The target is a phage tail assembly protein from Campylobacterales, one of the proteins that help a bacteriophage build its tail; the chain used here may be only one domain of it. The binder is a nanobody, a single antibody domain that reaches its target mainly through three loops, CDR1, CDR2 and CDR3.

Target sequence: MKKIELSNGKTVEMREPKVKDVRAVSFEKNEEERTYLLISNLTGISNDELNELSFKDFRKLDKELQGFF

Starting nanobody: QVQLVESGGGLVQAGGSLRLSCGASGTPFILGIMGWYRQASGKQRELVASIRVSGSTNYADSVKGRFTISRDNAKNTVYLQMNSLKPEDTAVYYCKARRFDGFDFYYYWGQGTQVTVSS

A model of the two together, with the target as the first chain:
């Protein structure tokens, strides 16, 4: 479990990916959309909420995702 | 789409120093593990150093203590500080990056930069 502080002070928790999480996004053929879906599933942030994040905050989540691999 | 471009190579005297840089373009995402490989004429390409998003590093034995890898995650940029250079460090140095998209790993290579160390 990683904790990420966003620019507004809100803390988002990202759990460690499991095989089931990777399989759950395998239907999506677009590699960028797979990343969005995986981050959404691991953090509990909806796709709509994810899309409203600042790019800086989104990159904080993406950085932590890449840290697992 | 993703392109890696190396810079900082050149000709240097033995014992000298060079700093290589590699920047990525064509992606809004953070690249995962990044690293440097080298290939001397007539030899196989070999790992020189790698660095994870966390900052954790791995070095080939032949460069430990002389080379330092570092990165700027936000810029998708990786650096190699090469000190105490030896003629055997002469090679084309390639940048490599890896990204996981949620299902597949993607690997990207730069086109290389020549490092020549004269005695």
């Amino acid at each position: 479990m990683k904790k990420i502080e966003l620019s507004n002070g809100k803390t988002v928790e990202m759990r460690e990916p499991k095989v089931k999480d990777v399989r759950a996004v395998s239907f999506e053929k677009n590699e960028e959309e797979r990343t969005y879906l995986l981050i959404s599933n691991l953090t509990g942030i909806s796709n709509d909420e994810l899309n409203e994040l600042s790019f800086k905050d989104f990159r904080k989540l993406d950085k932590e995702l890449q840290g697992f691999f | 789409q993703v392109q890696l471009v190396e810079s900082g190579g050149g000709l240097v005297q033995a014992g000298g120093s060079l700093r290589l840089s590699c920047g990525a373009s064509g992606t809004p995402f953070i690249l995962g593990i990044m690293g440097w490989y080298r290939q001397a004429s007539g030899k196989q390409r070999e790992l020189v150093a790698s660095i994870r998003v966390s900052g954790s590093t791995n070095y080939a034995d032949s460069v430990k203590g002389r080379f330092t890898i570092s990165r700027d995650n936000a810029k998708n940029t990786v650096y190699l500080q090469m000190n105490s250079l030896k003629p055997e460090d002469t090679a084309v140095y390639y940048c490599k990056a890896r990204r996981f998209d949620g299902f597949d790993f993607y690997y990207y290579w730069g086109q290389g930069t020549q490092v020549t160390v004269s005695s």

Residues are numbered sequentially along each chain, not by an antibody scheme. All structures and binding outcomes here are computer estimates; nothing has been measured in the laboratory.

The site is mostly helical and runs from Val22 to Leu38 and again from Phe58 to Gly67, with Phe69 in a loop at the chain's end. It mixes acids (Glu31, Glu32, Asp62), bases (Arg34, Arg59, Lys63) and greasy residues (Val22, Val25, Leu38, Phe58, Phe69). In the starting model, CDR1 of the binder covers the Phe58 to Lys63 stretch and also reaches Glu32, Thr35 and Tyr36. CDR3 lies along Val22 to Thr35 and extends to Gln66 and Phe69, while Val53 in CDR2 rests on Lys63 and Gln66.

The first mutant is G32D + R99Q. Gly32, in CDR1 of the binder, only comes near the target's Gln66. Arg99, in CDR3, does much more: it forms a salt bridge with Asp62, hydrogen-bonds to Thr35 and lies against Gln66. The pair is predicted to weaken binding, so the starting design remains the baseline. The model gives no reliable placement for the mutant, so its new contacts cannot be read. Losing the positive charge opposite Asp62 is a plausible cause, but the two replacements are not separated.

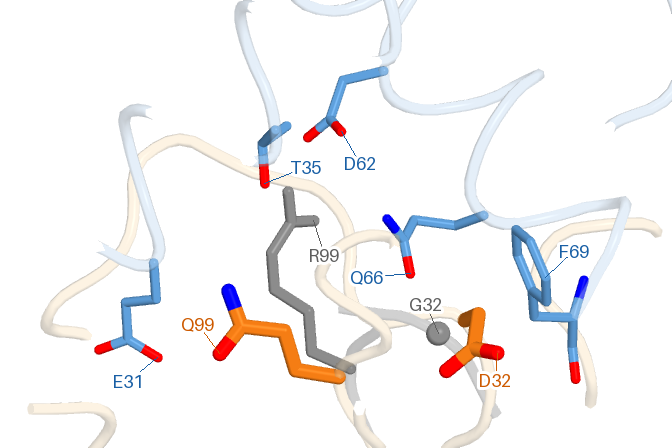
G32D and R99Q laid onto the earlier design's pose, with old side chains gray, new ones orange and target residues Glu31, Thr35, Asp62, Gln66 and Phe69 blue. These views use one predicted model apiece and draw its polar contacts as dashes; the discussion ignores those that don't recur across predictions.

Next comes F100L + Y106K, both in CDR3. Phe100 sits against Val22 and Phe69 while its backbone hydrogen-bonds to Gln66; Tyr106 rests on Glu31 and hydrogen-bonds to Arg34. Predicted affinity falls, and the baseline is unchanged. Again there is no trustworthy pose. Leucine gives up an aromatic ring near Phe69, which may matter, but the result belongs to the pair.

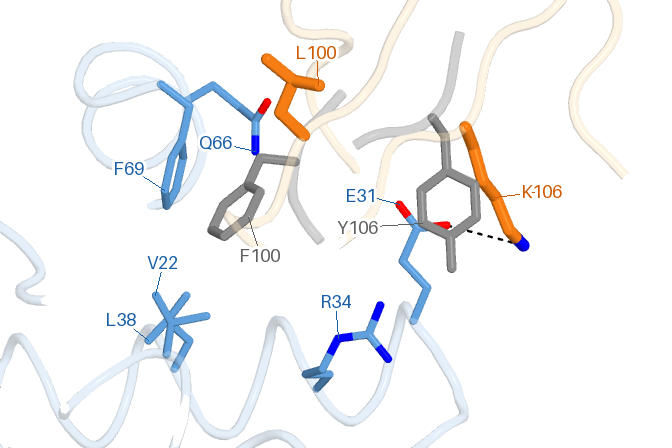
F100L and Y106K, with target residues Val22, Glu31, Arg34, Leu38, Gln66 and Phe69.

A gentler mutant is F105Y. Phe105, late in CDR3, packs against the target's Phe69. The calculation sees essentially no difference, and the baseline stays. Tyr105 keeps the same contact, probably because the aromatic ring is retained and only a hydroxyl is added.

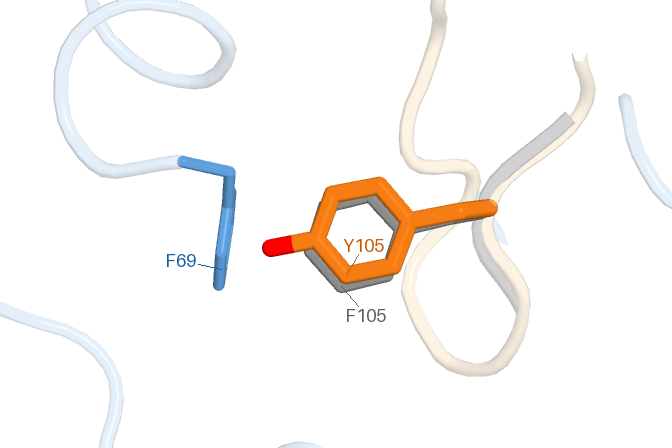
F105Y beside target residue Phe69.

F100Y + F103E returns to position 100 and adds a neighbor. Phe100 has the contacts already described; Phe103 lies on Ser26 and Arg34. The modelled interface neither improves nor deteriorates appreciably, so the baseline holds. Tyr100 keeps the backbone hydrogen bond to Gln66 and the packing on Phe69 but leaves Val22. Glu103 still touches Ser26 and Arg34 and adds a salt bridge to Arg34, while Asp101 loses one of its backbone hydrogen bonds to Thr35. Gains and losses may simply offset each other.

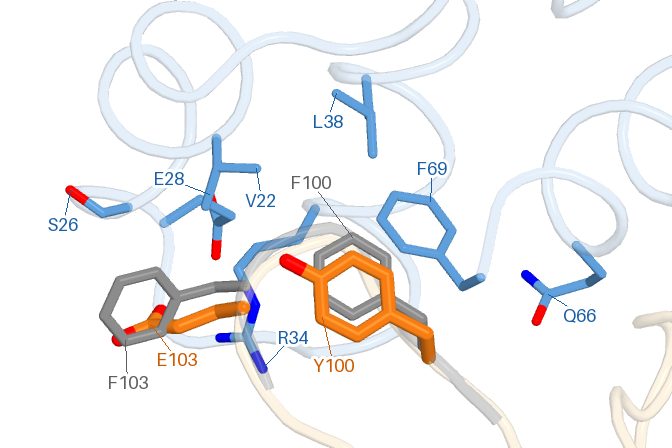
F100Y and F103E, with target residues Val22, Ser26, Glu28, Arg34, Leu38, Gln66 and Phe69.

The mutant G102L + Y106E alters a CDR3 glycine that lies close to Val22, Val25 and Leu38 without making much contact, together with Tyr106, which rests on Glu31 and hydrogen-bonds to Arg34. It is disfavored by the calculation, and the baseline stands. No dependable pose is available. Glu106 would bring a negative charge towards Glu31, a possible penalty, but Leu102 could equally be responsible.

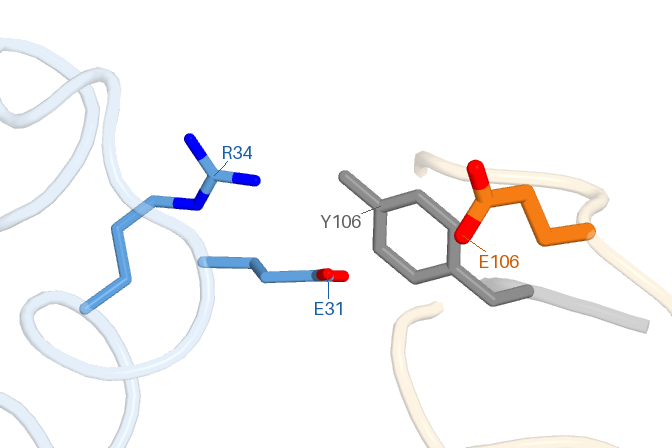
Y106E laid onto the earlier design's pose, with target residues Glu31 and Arg34.

D101W changes the middle of CDR3. Asp101 forms a salt bridge with Arg34 and its backbone hydrogen-bonds to Thr35, yet it also sits close to Glu31, which carries the same charge. This replacement is predicted to strengthen binding and becomes the baseline. Trp101 spreads over Glu31 and Glu32, and its backbone now hydrogen-bonds to Arg34. There are costs: Pro28 leaves Phe55, and Tyr106 loses its hydrogen bond to Arg34. The large aromatic surface probably more than repays them.

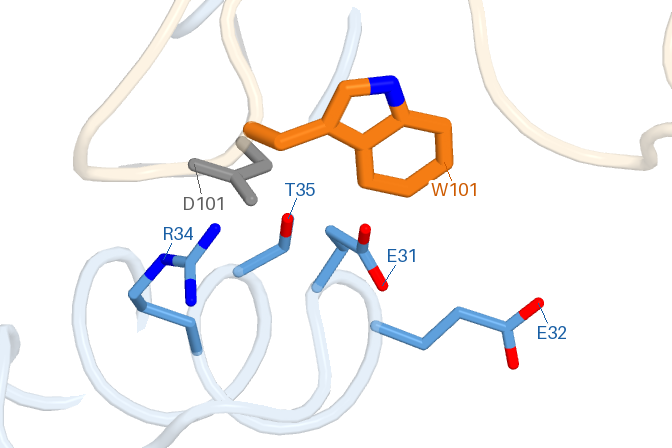
D101W, with target residues Glu31, Glu32, Arg34 and Thr35.

I30S tests CDR1. Ile30 packs on Arg59, Asp62 and Lys63, and its backbone hydrogen-bonds to Asp62. Predicted affinity drops, so the Trp101 design remains the baseline. Ser30 keeps the backbone bond and still touches Asp62 and Lys63, but no longer Arg59. The likely reason is that a small polar side chain covers less of the surface than isoleucine.

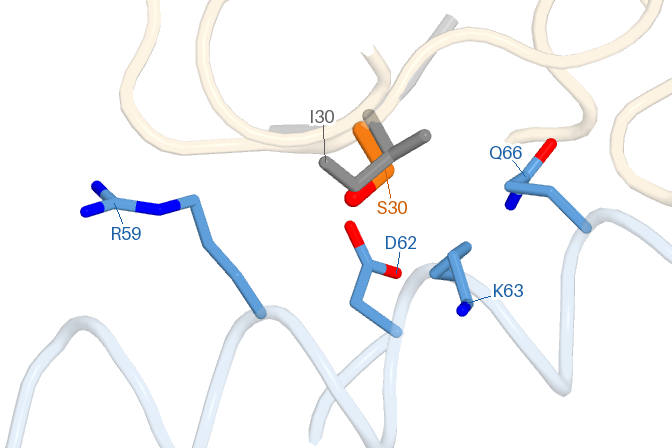
I30S, with target residues Arg59, Asp62, Lys63 and Gln66.

P28T works two positions earlier. In the current baseline, Pro28 contributes only a backbone hydrogen bond to Arg59. The mutant is favored by the calculation and becomes the new baseline. Thr28 keeps that same bond. Elsewhere Phe29 gains packing on Asp62, while Val53 loses its contact with Gln66. These small shifts do not clearly explain the gain.

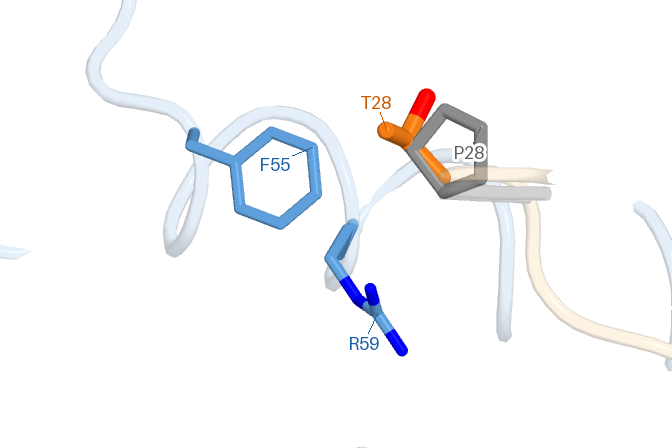
P28T, with target residues Phe55 and Arg59.

G102W places the largest side chain at the CDR3 glycine, which here lies near Val22, Val25, Arg34, Thr35 and Leu38. The modelled interface deteriorates sharply, and the baseline is kept. The mutant has no reliable pose, but a glycine this close to the target probably leaves little room for a side chain.

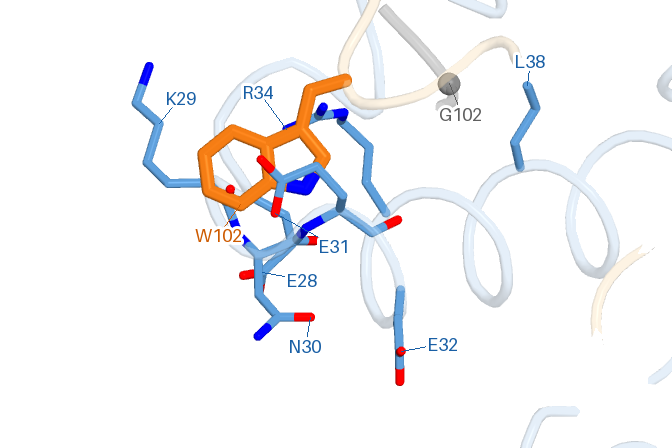
G102W laid onto the earlier design's pose, with target residues Glu28, Lys29, Asn30, Glu31, Glu32, Arg34 and Leu38.

F103L trims Phe103, which packs on Ser26 and Arg34. Predicted binding is about level with the baseline, which does not change. Leu103 keeps Arg34 and gives up Ser26, so the ring's extra reach seems to count for little here.

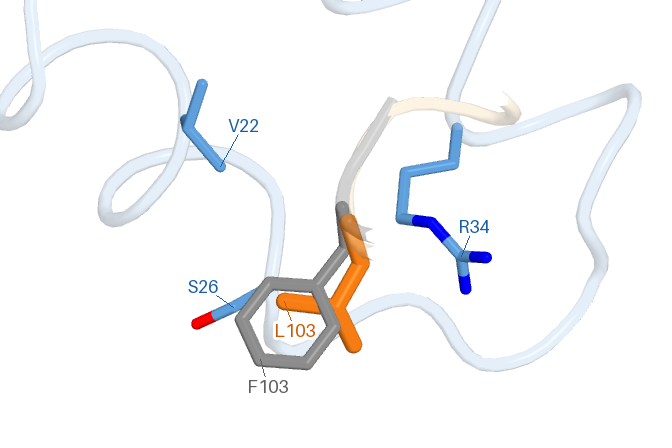
F103L, with target residues Val22, Ser26 and Arg34.

G102T asks whether a much smaller side chain is tolerated at the same glycine, whose surroundings are unchanged. Binding is predicted to weaken severely, and the baseline survives. The pose is once more too uncertain to interpret, but the result fits the idea that space is short at this position.

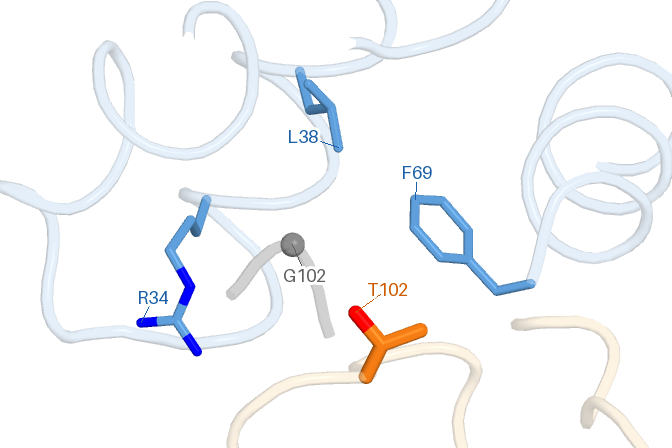
G102T laid onto the earlier design's pose, with target residues Arg34, Leu38 and Phe69.

F29W + F103N joins CDR1 and CDR3. Phe29 packs among Glu32, Thr35, Tyr36, Phe58 and Asp62; Phe103 touches Ser26 and Arg34. Predicted affinity rises, and the double mutant becomes the baseline. Trp29 keeps every contact of Phe29 and adds a hydrogen bond to Glu32. Asn103 drops Ser26 but hydrogen-bonds to Arg34, and Val53 now reaches Gln66 and Gly67. Both replacements add a polar contact, so the credit stays shared.

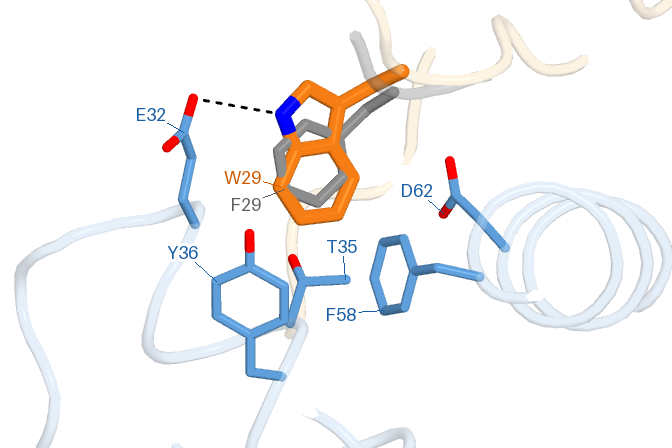
F29W, with target residues Glu32, Thr35, Tyr36, Phe58 and Asp62.

W29F + W101N takes away both tryptophans. Trp29 has the contacts just listed; Trp101 covers Glu31 and Glu32, with a backbone hydrogen bond to Arg34. The calculation disfavors this mutant strongly, leaving the baseline in place. Phe29 retains the packing but not the hydrogen bond to Glu32. Asn101 stays on Glu31 and gains a side-chain hydrogen bond to Arg34, but it leaves Glu32, and Asn103 loses its own bond to Arg34. Lost aromatic surface is a likely factor, though the pair does not show how the damage divides.

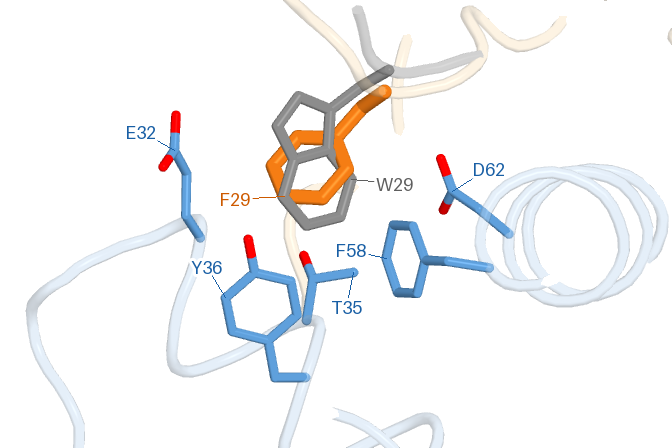
W29F, with target residues Glu32, Thr35, Tyr36, Phe58 and Asp62.

I30V makes a small cut to Ile30, which still packs on Arg59, Asp62 and Lys63. The prediction barely moves, and the baseline stays. Val30 keeps these contacts and the backbone bond to Asp62, and also touches Gln66. The backbone of Asn73 gains a hydrogen bond to Arg59, while Val53 loses Gly67. Valine is probably close enough to isoleucine in size and greasiness.

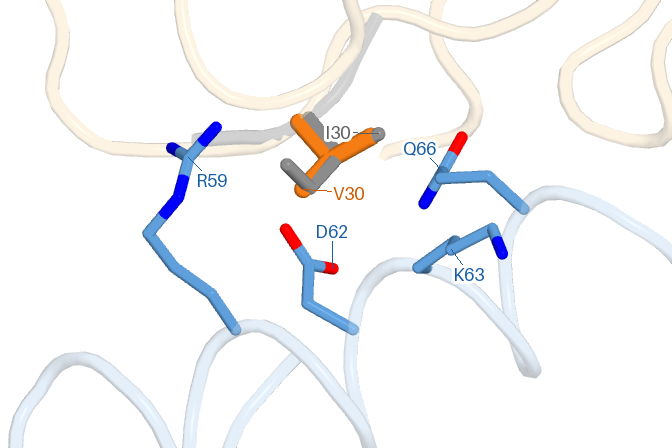
I30V, with target residues Arg59, Asp62, Lys63 and Gln66.

Y106K now appears without a partner. In this baseline Tyr106 merely comes near Arg34. The replacement is predicted to strengthen binding and is carried forward as the baseline. Lys106 packs on Glu31 and forms a salt bridge with it; Asn103 adds a hydrogen bond to Ser26, and Asp104 a salt bridge to Arg34, while Phe100 leaves Val22. Pairing a positive charge with Glu31 is the likely benefit.

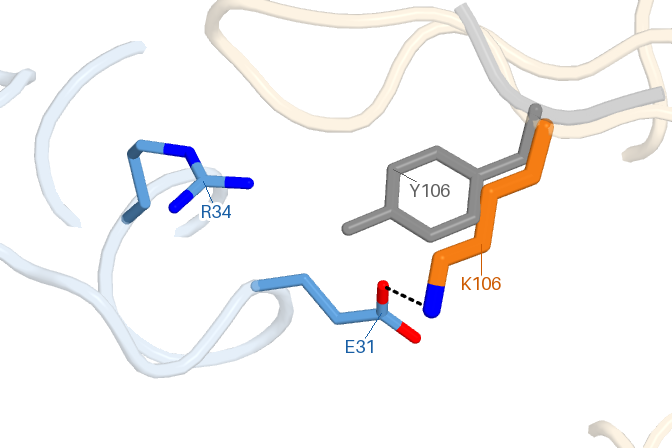
Y106K, with target residues Glu31 and Arg34.

W101K puts a second lysine nearby, replacing the tryptophan that covers Glu31 and Glu32. Predicted affinity falls steeply, and the baseline is retained. Lys101 forms its own salt bridge with Glu31 and keeps the backbone bond to Arg34, but loses Glu32. Lys106 gives up both its contacts with Glu31, and Trp29 its hydrogen bond to Glu32. The new charge pair seems to replace an existing one rather than add to it.

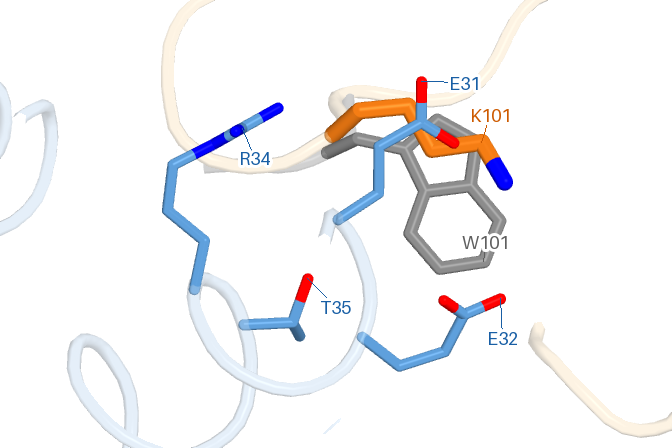
W101K, with target residues Glu31, Glu32, Arg34 and Thr35.

The overall best is therefore the Y106K mutant, which carries P28T, F29W, D101W, F103N and Y106K together. Its interface is modelled with confidence, and its predicted binding is much stronger than that of the starting design.

Best design: QVQLVESGGGLVQAGGSLRLSCGASGTTWILGIMGWYRQASGKQRELVASIRVSGSTNYADSVKGRFTISRDNAKNTVYLQMNSLKPEDTAVYYCKARRFWGNDFKYYWGQGTQVTVSS

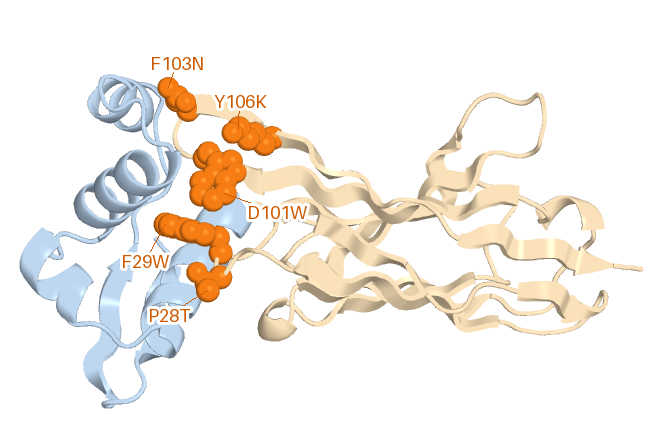
The whole final complex, with the target pale blue, the binder pale orange and the side chains that differ from the start shown as orange spheres.

What does this target want from a binder? The predictions favor a broad aromatic residue at binder position 101, over Glu31 and Glu32: tryptophan beats aspartate, lysine is far worse, and asparagine fails in a pair. Position 102 is best left as glycine, since threonine and tryptophan are each strongly disfavored and leucine fails in company. Position 30 calls for a branched, greasy side chain against Arg59, Asp62 and Lys63; isoleucine and valine serve equally, serine does not.

Lysine at 106 suits Glu31 once Trp101 and the other accepted changes are present, but alongside F100L in the starting design it did not help. An aromatic residue at 29 fits its pocket, with tryptophan possibly better than phenylalanine, and threonine is preferred over proline at 28. Position 103 is forgiving, and position 105 accepts either phenylalanine or tyrosine against Phe69. Keeping Arg99 opposite Asp62 and an aromatic residue at 100 looks prudent, though both rest on paired mutants. Above all, avoid side chains at 102, and do not trade the aromatic surface at 101 for a small polar or charged group.